Nanobody variants against the dehydratase FabZ

The starting design is a 120-residue nanobody that sits with all three CDR loops against FabZ, the 3-hydroxyacyl-[acyl-carrier-protein] dehydratase from Rhodanobacteraceae. Every structure and every change in binding described here is computed, not measured.

Target sequence: MTDTASFVRPLRFDANHPSFAGHFPGRPIVAGVLMLEQAAEALRTWRGLGVRQVIDAKFLAPLLPDEDARVELDALGGRRYRFVVRRDDDVLVKGTLEASE

Starting nanobody: EVQLVESGGRLVRTGGSLRLSCAASGLTFSAFNVSWFRQAPGKEREVVADISPSGKRTWHADFVKGRFTISRDNAKNTVYLQMNSLKPEDTAVYYCARMVYAFGPTPDHWGQGTQVTVSS

Modelled complex:
Amino acid sequence: MTDTASFVRPLRFDANHPSFAGHFPGRPIVAGVLMLEQAAEALRTWRGLGVRQVIDAKFLAPLLPDEDARVELDALGGRRYRFVVRRDDDVLVKGTLEASE
Amino acid sequence: EVQLVESGGRLVRTGGSLRLSCAASGLTFSAFNVSWFRQAPGKEREVVADISPSGKRTWHADFVKGRFTISRDNAKNTVYLQMNSLKPEDTAVYYCARMVYAFGPTPDHWGQGTQVTVSS
Repeated sequence: MTDTASFVRPLRFDANHPSFAGHFPGRPIVAGVLMLEQAAEALRTWRGLGVRQVIDAKFLAPLLPDEDARVELDALGGRRYRFVVRRDDDVLVKGTLEASE
Repeated sequence: EVQLVESGGRLVRTGGSLRLSCAASGLTFSAFNVSWFRQAPGKEREVVADISPSGKRTWHADFVKGRFTISRDNAKNTVYLQMNSLKPEDTAVYYCARMVYAFGPTPDHWGQGTQVTVSS
């Protein structure tokens, strides 16, 4: 893998996604922990790395059905990666991951 | 520390208009969704409207749709609720709340509330 400092991956949950049933009546949303899972998957795709721990995370706004978002990862050095899930100008989830290897 | 202060609530006649403000102190208010809730006497709080951090995404409950509009001015760290075509059933204490979304919509800070009374 080329040693780039950043990685971006599209993220979208269609309105038929099973996670929306029961979450939350009248207002379907993608919960922040699902977006955190997508950030972990992006790290696996980009670097082949698992996540040893989440150093910190903030869950600022929800993703709605059929909205286009993206996961952004930045290498911080020392097995640490900044992640941001962004929709247009809004940051939805952000934090820091520590890779397992 | 985050503190939220609502203002602008008063007595208005049916059909009137009113703008509520929610001013925040503390870091990162502009980074969060903010919701307006209301609580009528003897009832539970109910969500009225919600706005994204940039202000580009809004949601309004069906019972206020077309009459109420949420907005924000991040330079002033303030969220607004414009209330038009007011009805007696809109009488309530109105609260703003900063929202977080780890597992679902959850208020993490509330204001003290501002009373809106709509007379016949």

Numbering runs sequentially along each chain, without an antibody scheme. CDR1 and CDR3 lie on a mostly nonpolar stretch of the target and hydrogen-bond to its backbone at Gly32, Val33, Phe59 and Leu60. CDR2 faces a charged patch that includes the target's Arg27, Glu67, Asp88, Asp89 and Asp90. Each variant is built on the running best, initially this design, and compared with it.

The first variant changes alanine 31 to methionine and arginine 57 to glutamine. The binder's Ala31 only grazes target Leu60 and Val91, while its Arg57 forms salt bridges with target Glu67 and Asp88 and lies against Arg87. The modelled interaction gets much weaker, with no reliable placement of the nanobody. Losing the salt bridges is a plausible cause, though the two mutations cannot be separated.

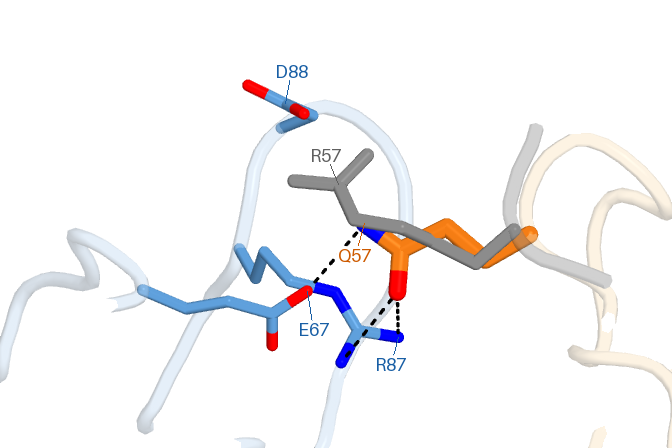
Arginine 57 to glutamine beside target Glu67, Arg87 and Asp88, with the old side chain gray, the new one orange and target residues blue. Throughout, dashed lines are the polar contacts of just the one model drawn; only those that persist from model to model count as bonds in the text.

Next comes aspartate 50 to leucine, at a residue that forms a salt bridge with target Arg27. This is predicted to diminish binding sharply, and the complex no longer has a well-defined arrangement. Leucine is similar in size but uncharged, which suggests that the ion pair matters.

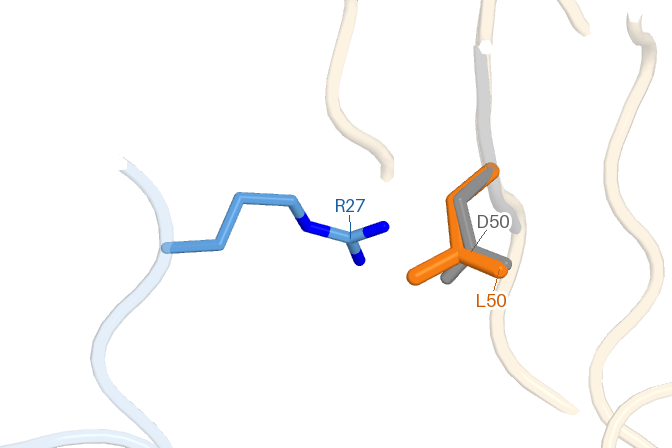
Aspartate 50 to leucine, overlaid on the earlier design's pose beside target Arg27.

In CDR3, alanine 102 to methionine alters a residue that makes backbone hydrogen bonds with target Gly32 and Val33 and rests on Phe59. The modelled interaction gets stronger, and this becomes the running best. Met102 keeps those contacts and adds packing against target Val33, although binder Arg57 stops packing against Glu67 while retaining the salt bridge. The longer side chain probably fills nonpolar space that alanine leaves empty.

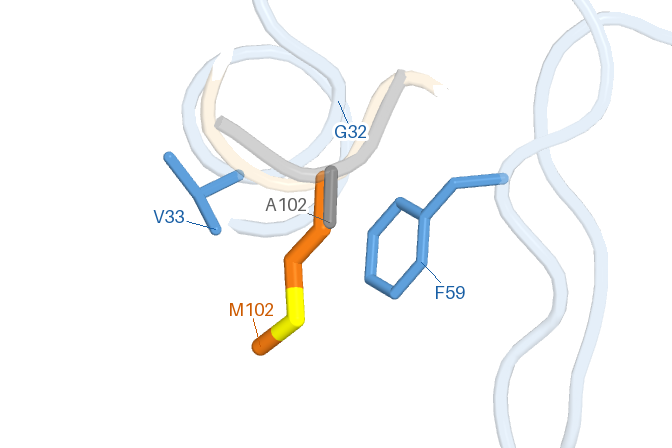
Alanine 102 to methionine, with target Gly32, Val33 and Phe59.

Methionine 102 to phenylalanine then puts a ring where the flexible chain meets target Val33 and Phe59. Predicted binding diminishes. Phe102 has the same partners, but the neighbouring binder Phe103 loses contact with target Val33, perhaps because the loop shifts to accommodate the rigid ring.

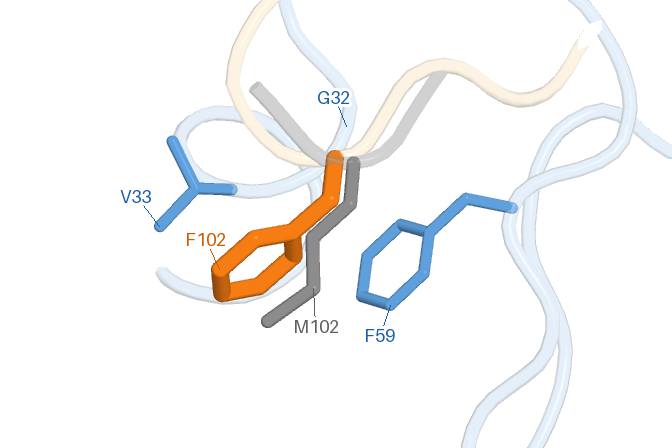
Methionine 102 to phenylalanine, with target Gly32, Val33 and Phe59.

Methionine 102 to leucine offers the same target Val33 and Phe59 a branched side chain. The modelled interaction is weaker than with methionine. Leucine retains both the backbone bonds and the packing partners, so the contacts do not explain the difference.

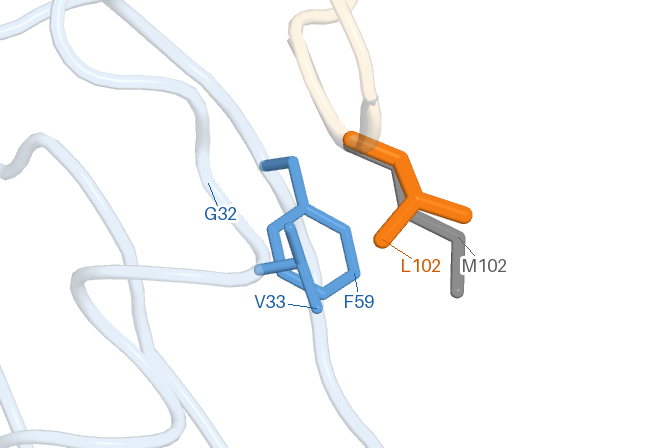
Methionine 102 to leucine, with target Gly32, Val33 and Phe59.

Another variant combines arginine 57 to tyrosine with methionine 102 to leucine, affecting the salt bridges to target Glu67 and Asp88 as well as the packing on Val33 and Phe59. The pair is predicted to diminish binding greatly, and no dependable pose emerges. Since leucine alone costs less, the loss of Arg57 is the likely source of the extra damage: tyrosine has no positive charge for those carboxylates.

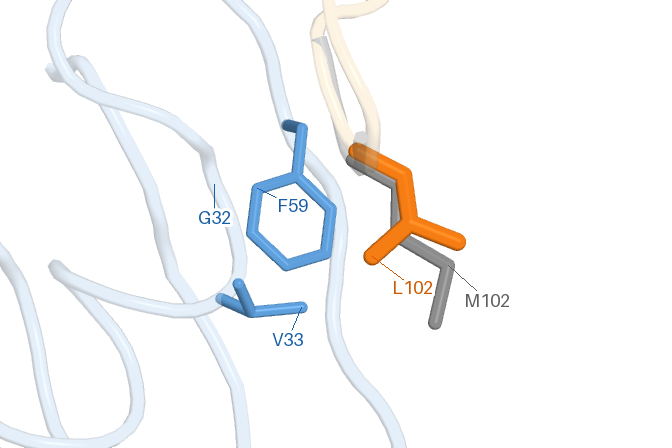
Methionine 102 to leucine in the double variant, with target Gly32, Val33 and Phe59.

Aspartate 50 to arginine reverses the charge on the binder's partner for target Arg27. The modelled interaction becomes far weaker, leaving the nanobody's position uncertain. Two arginines would be expected to repel, though the leucine variant at this position suggests that removing the acid is damaging enough.

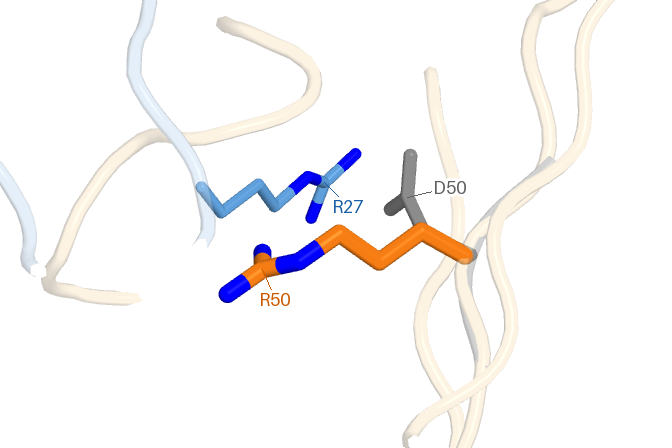
Aspartate 50 to arginine, overlaid on the earlier design's pose beside target Arg27.

Tyrosine 101 to glutamate replaces a ring that lies across target Ile29, Leu60, Ala61 and Pro62, on a residue whose backbone bonds to Gly32 and Phe59. Predicted binding falls steeply, and there is no trustworthy pose to inspect. A carboxylate would cover less of this nonpolar surface and would probably be costly to bury there.

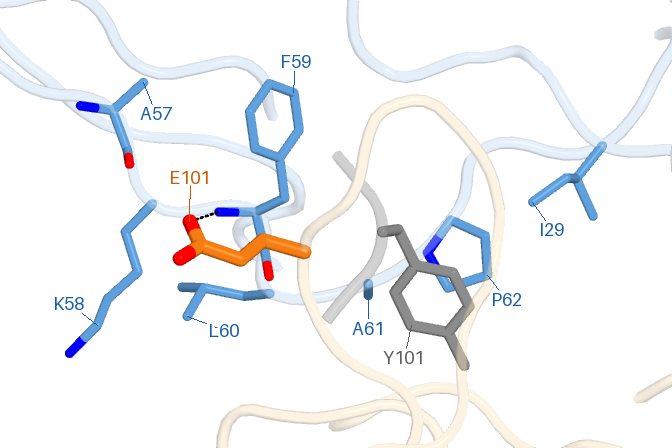
Tyrosine 101 to glutamate, with target Ile29 and the stretch from Ala57 to Pro62.

Two CDR2 mutations come together, serine 52 to arginine and tryptophan 59 to arginine. The serine hydrogen-bonds to target Asp90, and the tryptophan lies against target Arg27. The result is a much weaker modelled interaction with no settled geometry. Arginine may be too large for the serine's place, or repelled by Arg27 in the tryptophan's, and either could be responsible.

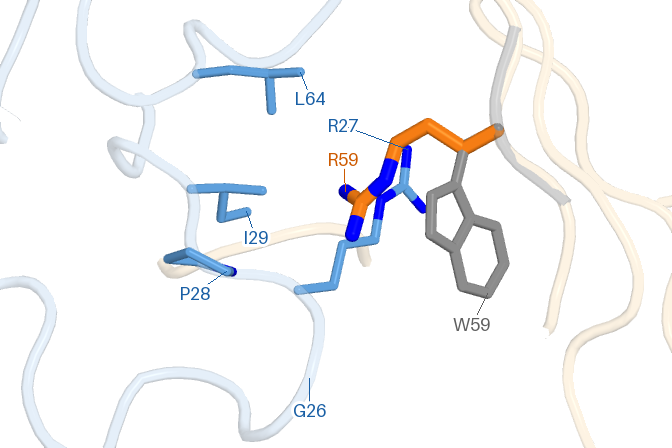
Tryptophan 59 to arginine, overlaid on the earlier design's pose near target Gly26, Arg27, Pro28, Ile29 and Leu64.

Serine 54 to tyrosine enlarges a residue that holds target Asp90 through both backbone and side-chain hydrogen bonds. It is predicted to diminish binding severely, and the nanobody cannot be placed with confidence. Tyrosine also has a hydroxyl, but presumably carries it too far from the backbone to reproduce serine's close grip.

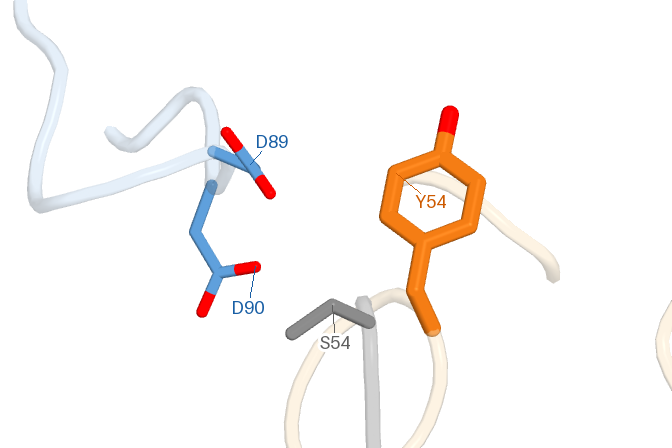
Serine 54 to tyrosine, with target Asp89 and Asp90.

In CDR1, phenylalanine 32 to leucine shortens a side chain that rests on target Leu60. The modelled interaction gets weaker. Leu32 makes no consistent contact with the target, and binder Asn33 loses its backbone hydrogen bond to Leu60. The ring may help hold this part of the loop in position for that bond.

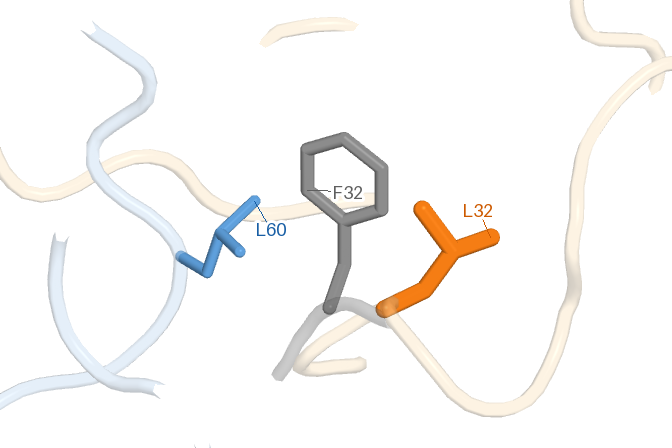
Phenylalanine 32 to leucine, with target Leu60.

The following variant pairs phenylalanine 32 to tyrosine with glycine 104 to valine. The phenylalanine sits on target Leu60, whereas the glycine only brushes target Phe24, Ile29 and Ala31. Together they are predicted to boost binding, and both join Met102 in the running best. Tyr32 preserves the Leu60 contact, and Val104 reaches target His23, although later models of the running best put it against Phe24. Added nonpolar packing is an attractive explanation, but neither mutation is tested alone.

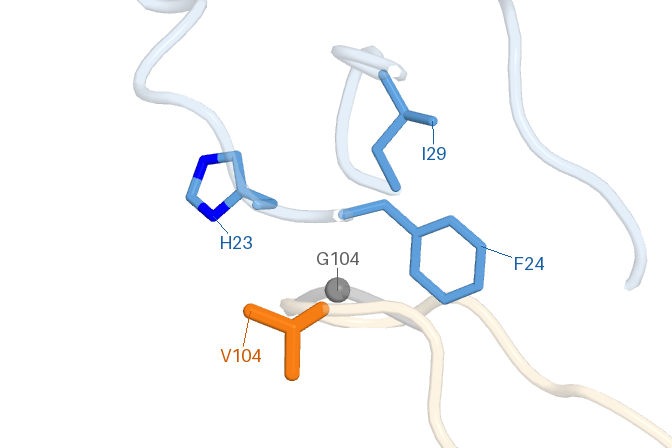
Glycine 104 to valine, with target His23, Phe24 and Ile29.

Proline 53 to methionine changes a residue tucked against target Ala61 and Asp90. The modelled interaction weakens. Met53 touches target Leu60 and Asp90, but the hydrogen bonds from binder Asn33 to Leu60 and from binder Ser52 to Asp90 disappear, as does the packing of Asp50 on target Arg27. Proline's constrained ring probably sets a loop shape that its neighbours depend on.

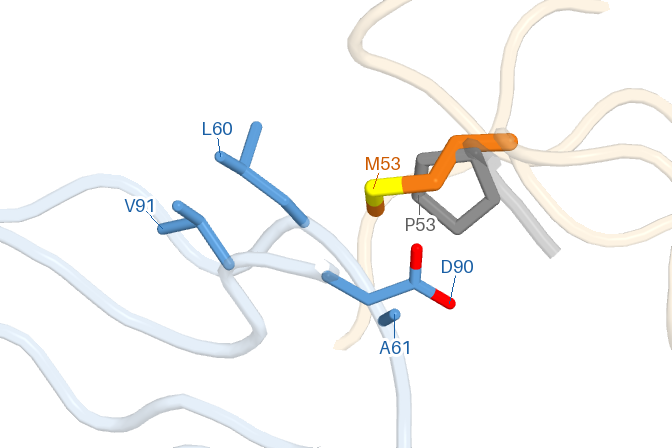
Proline 53 to methionine, with target Leu60, Ala61, Asp90 and Val91.

Aspartate 50 to arginine returns, now alongside Tyr32 and Val104, in a design where the aspartate still pairs with target Arg27. Predicted binding again diminishes greatly, with no credible pose. The gains elsewhere apparently cannot offset replacing an ion pair with like charges.

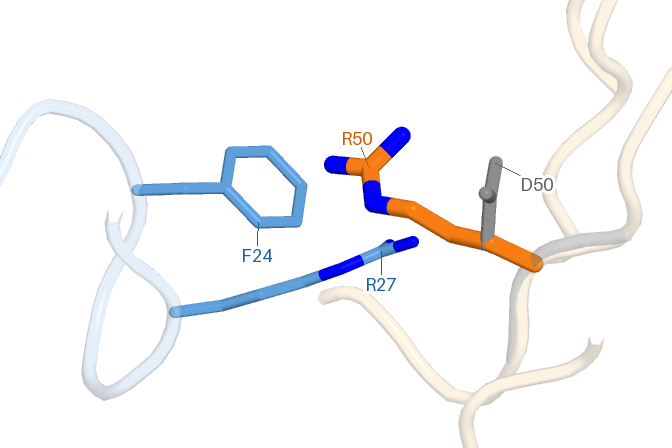
Aspartate 50 to arginine, overlaid on the earlier design's pose near target Phe24 and Arg27.

Serine 54 to arginine is combined with phenylalanine 103 to valine, changing a hydrogen-bond partner of target Asp90 and a ring that touches target Val33. The modelled interaction comes out weaker. Arg54 leans on target Asp89 without a salt bridge, and neither it nor binder Ser52 hydrogen-bonds to Asp90. Val103 scarcely reaches target Ala31 and Val33, and binder Tyr101 comes off Leu60. Both sites lose contacts, so both mutations may contribute.

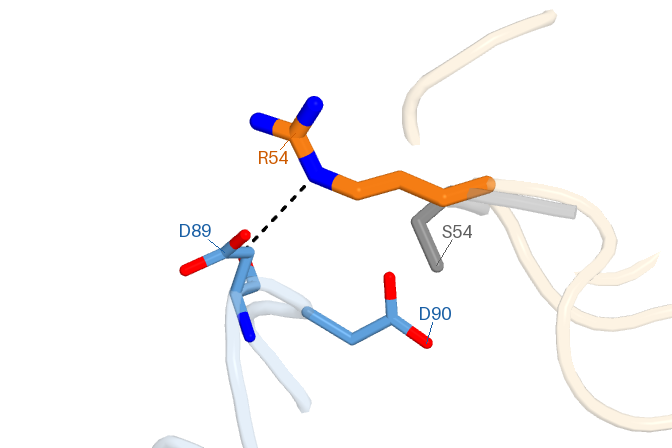
Serine 54 to arginine, with target Asp89 and Asp90.

Alanine 31 to glutamate places a charge where the binder has only a glancing contact with target Leu60 and Val91. This is predicted to boost binding, and the mutation is carried forward. Glu31 forms salt bridges with target Lys58 and Lys94 and lies against Leu60. Elsewhere, binder Lys56 gains packing on target Asp89, while binder Asp50 loses packing on Arg27 but keeps its salt bridge. The likely benefit is that glutamate reaches positive charges that alanine leaves unused.

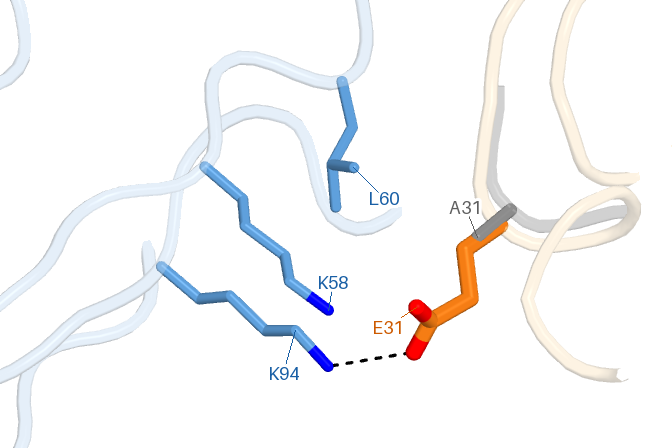
Alanine 31 to glutamate, with target Lys58, Leu60 and Lys94.

Nearby, asparagine 33 to valine alters the binder residue that bonds to the backbone of target Leu60 and touches Ala61. The modelled interaction is essentially unchanged, and the running best keeps asparagine. Valine makes the same contacts, though binder Tyr101 and Val104 lose their packing on target Leu60 and Phe24, respectively. The tolerance probably reflects a hydrogen bond made by the main chain, which valine can supply too.

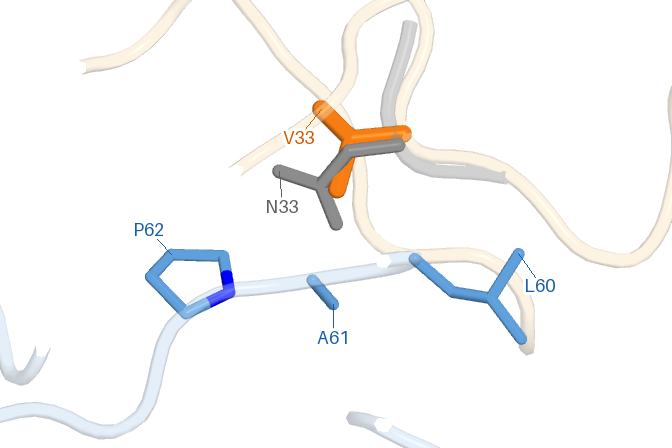
Asparagine 33 to valine, with target Leu60, Ala61 and Pro62.

Tyrosine 101 to serine with methionine 102 to leucine changes adjacent residues that together cover target Val33 and Phe59 through Pro62. The modelled interaction gets far weaker. Ser101 loses the backbone bond to target Gly32 and the contact with Leu60, while Leu102 lets go of target Val33. The wider interface shifts too: binder Val47 and Met99 meet target Phe24 in place of Val104, and binder Asn33 loses its bond to Leu60. Given the milder effect of leucine alone in an earlier background, removing the ring probably accounts for much of the drop.

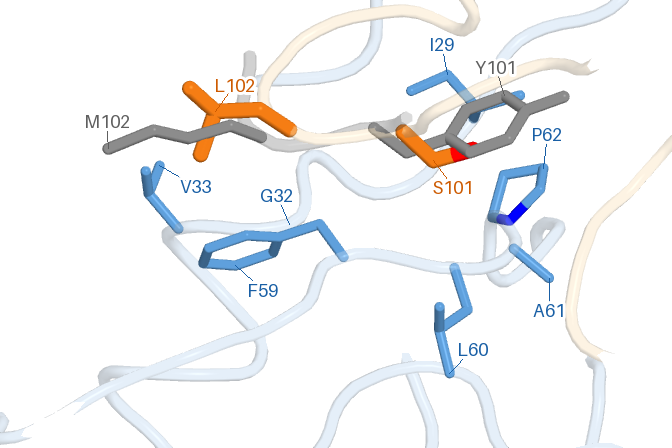
Tyrosine 101 to serine and methionine 102 to leucine, with target Ile29, Gly32, Val33 and Phe59 through Pro62.

The best design overall carries alanine 31 to glutamate, phenylalanine 32 to tyrosine, alanine 102 to methionine and glycine 104 to valine. Its modelled interaction is far stronger than that of the start, and its interface is predicted with confidence.

Final nanobody: EVQLVESGGRLVRTGGSLRLSCAASGLTFSEYNVSWFRQAPGKEREVVADISPSGKRTWHADFVKGRFTISRDNAKNTVYLQMNSLKPEDTAVYYCARMVYMFVPTPDHWGQGTQVTVSS

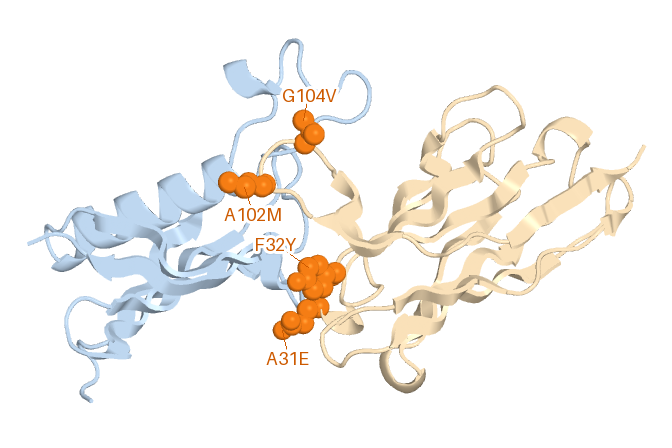
The whole final complex, with the target pale blue, the binder pale orange and side chains that differ from the start as orange spheres.

On the nonpolar part of this target, the predictions favor backbone hydrogen bonds supported by well-fitted side chains. That means tyrosine at binder position 101, over target Leu60 to Pro62, and methionine at 102, against target Val33 and Phe59, where it outperforms alanine, leucine and phenylalanine. An aromatic ring suits binder position 32, while 33 accepts asparagine or valine. The binder's Tyr32 and Val104 are supported only as a pair, and the case for keeping Phe103 also rests on a double variant.

On the charged part, the predictions favor complementary partners: binder Glu31 for target Lys58 and Lys94, Asp50 for target Arg27 and, judging from double variants, Arg57 for target Glu67 and Asp88. Around target Asp90 they favor the binder's compact Ser52, Pro53 and Ser54. The changes to avoid are removing or reversing those charges, crowding that turn with large side chains, and trading the ring at position 101 for a small or acidic residue.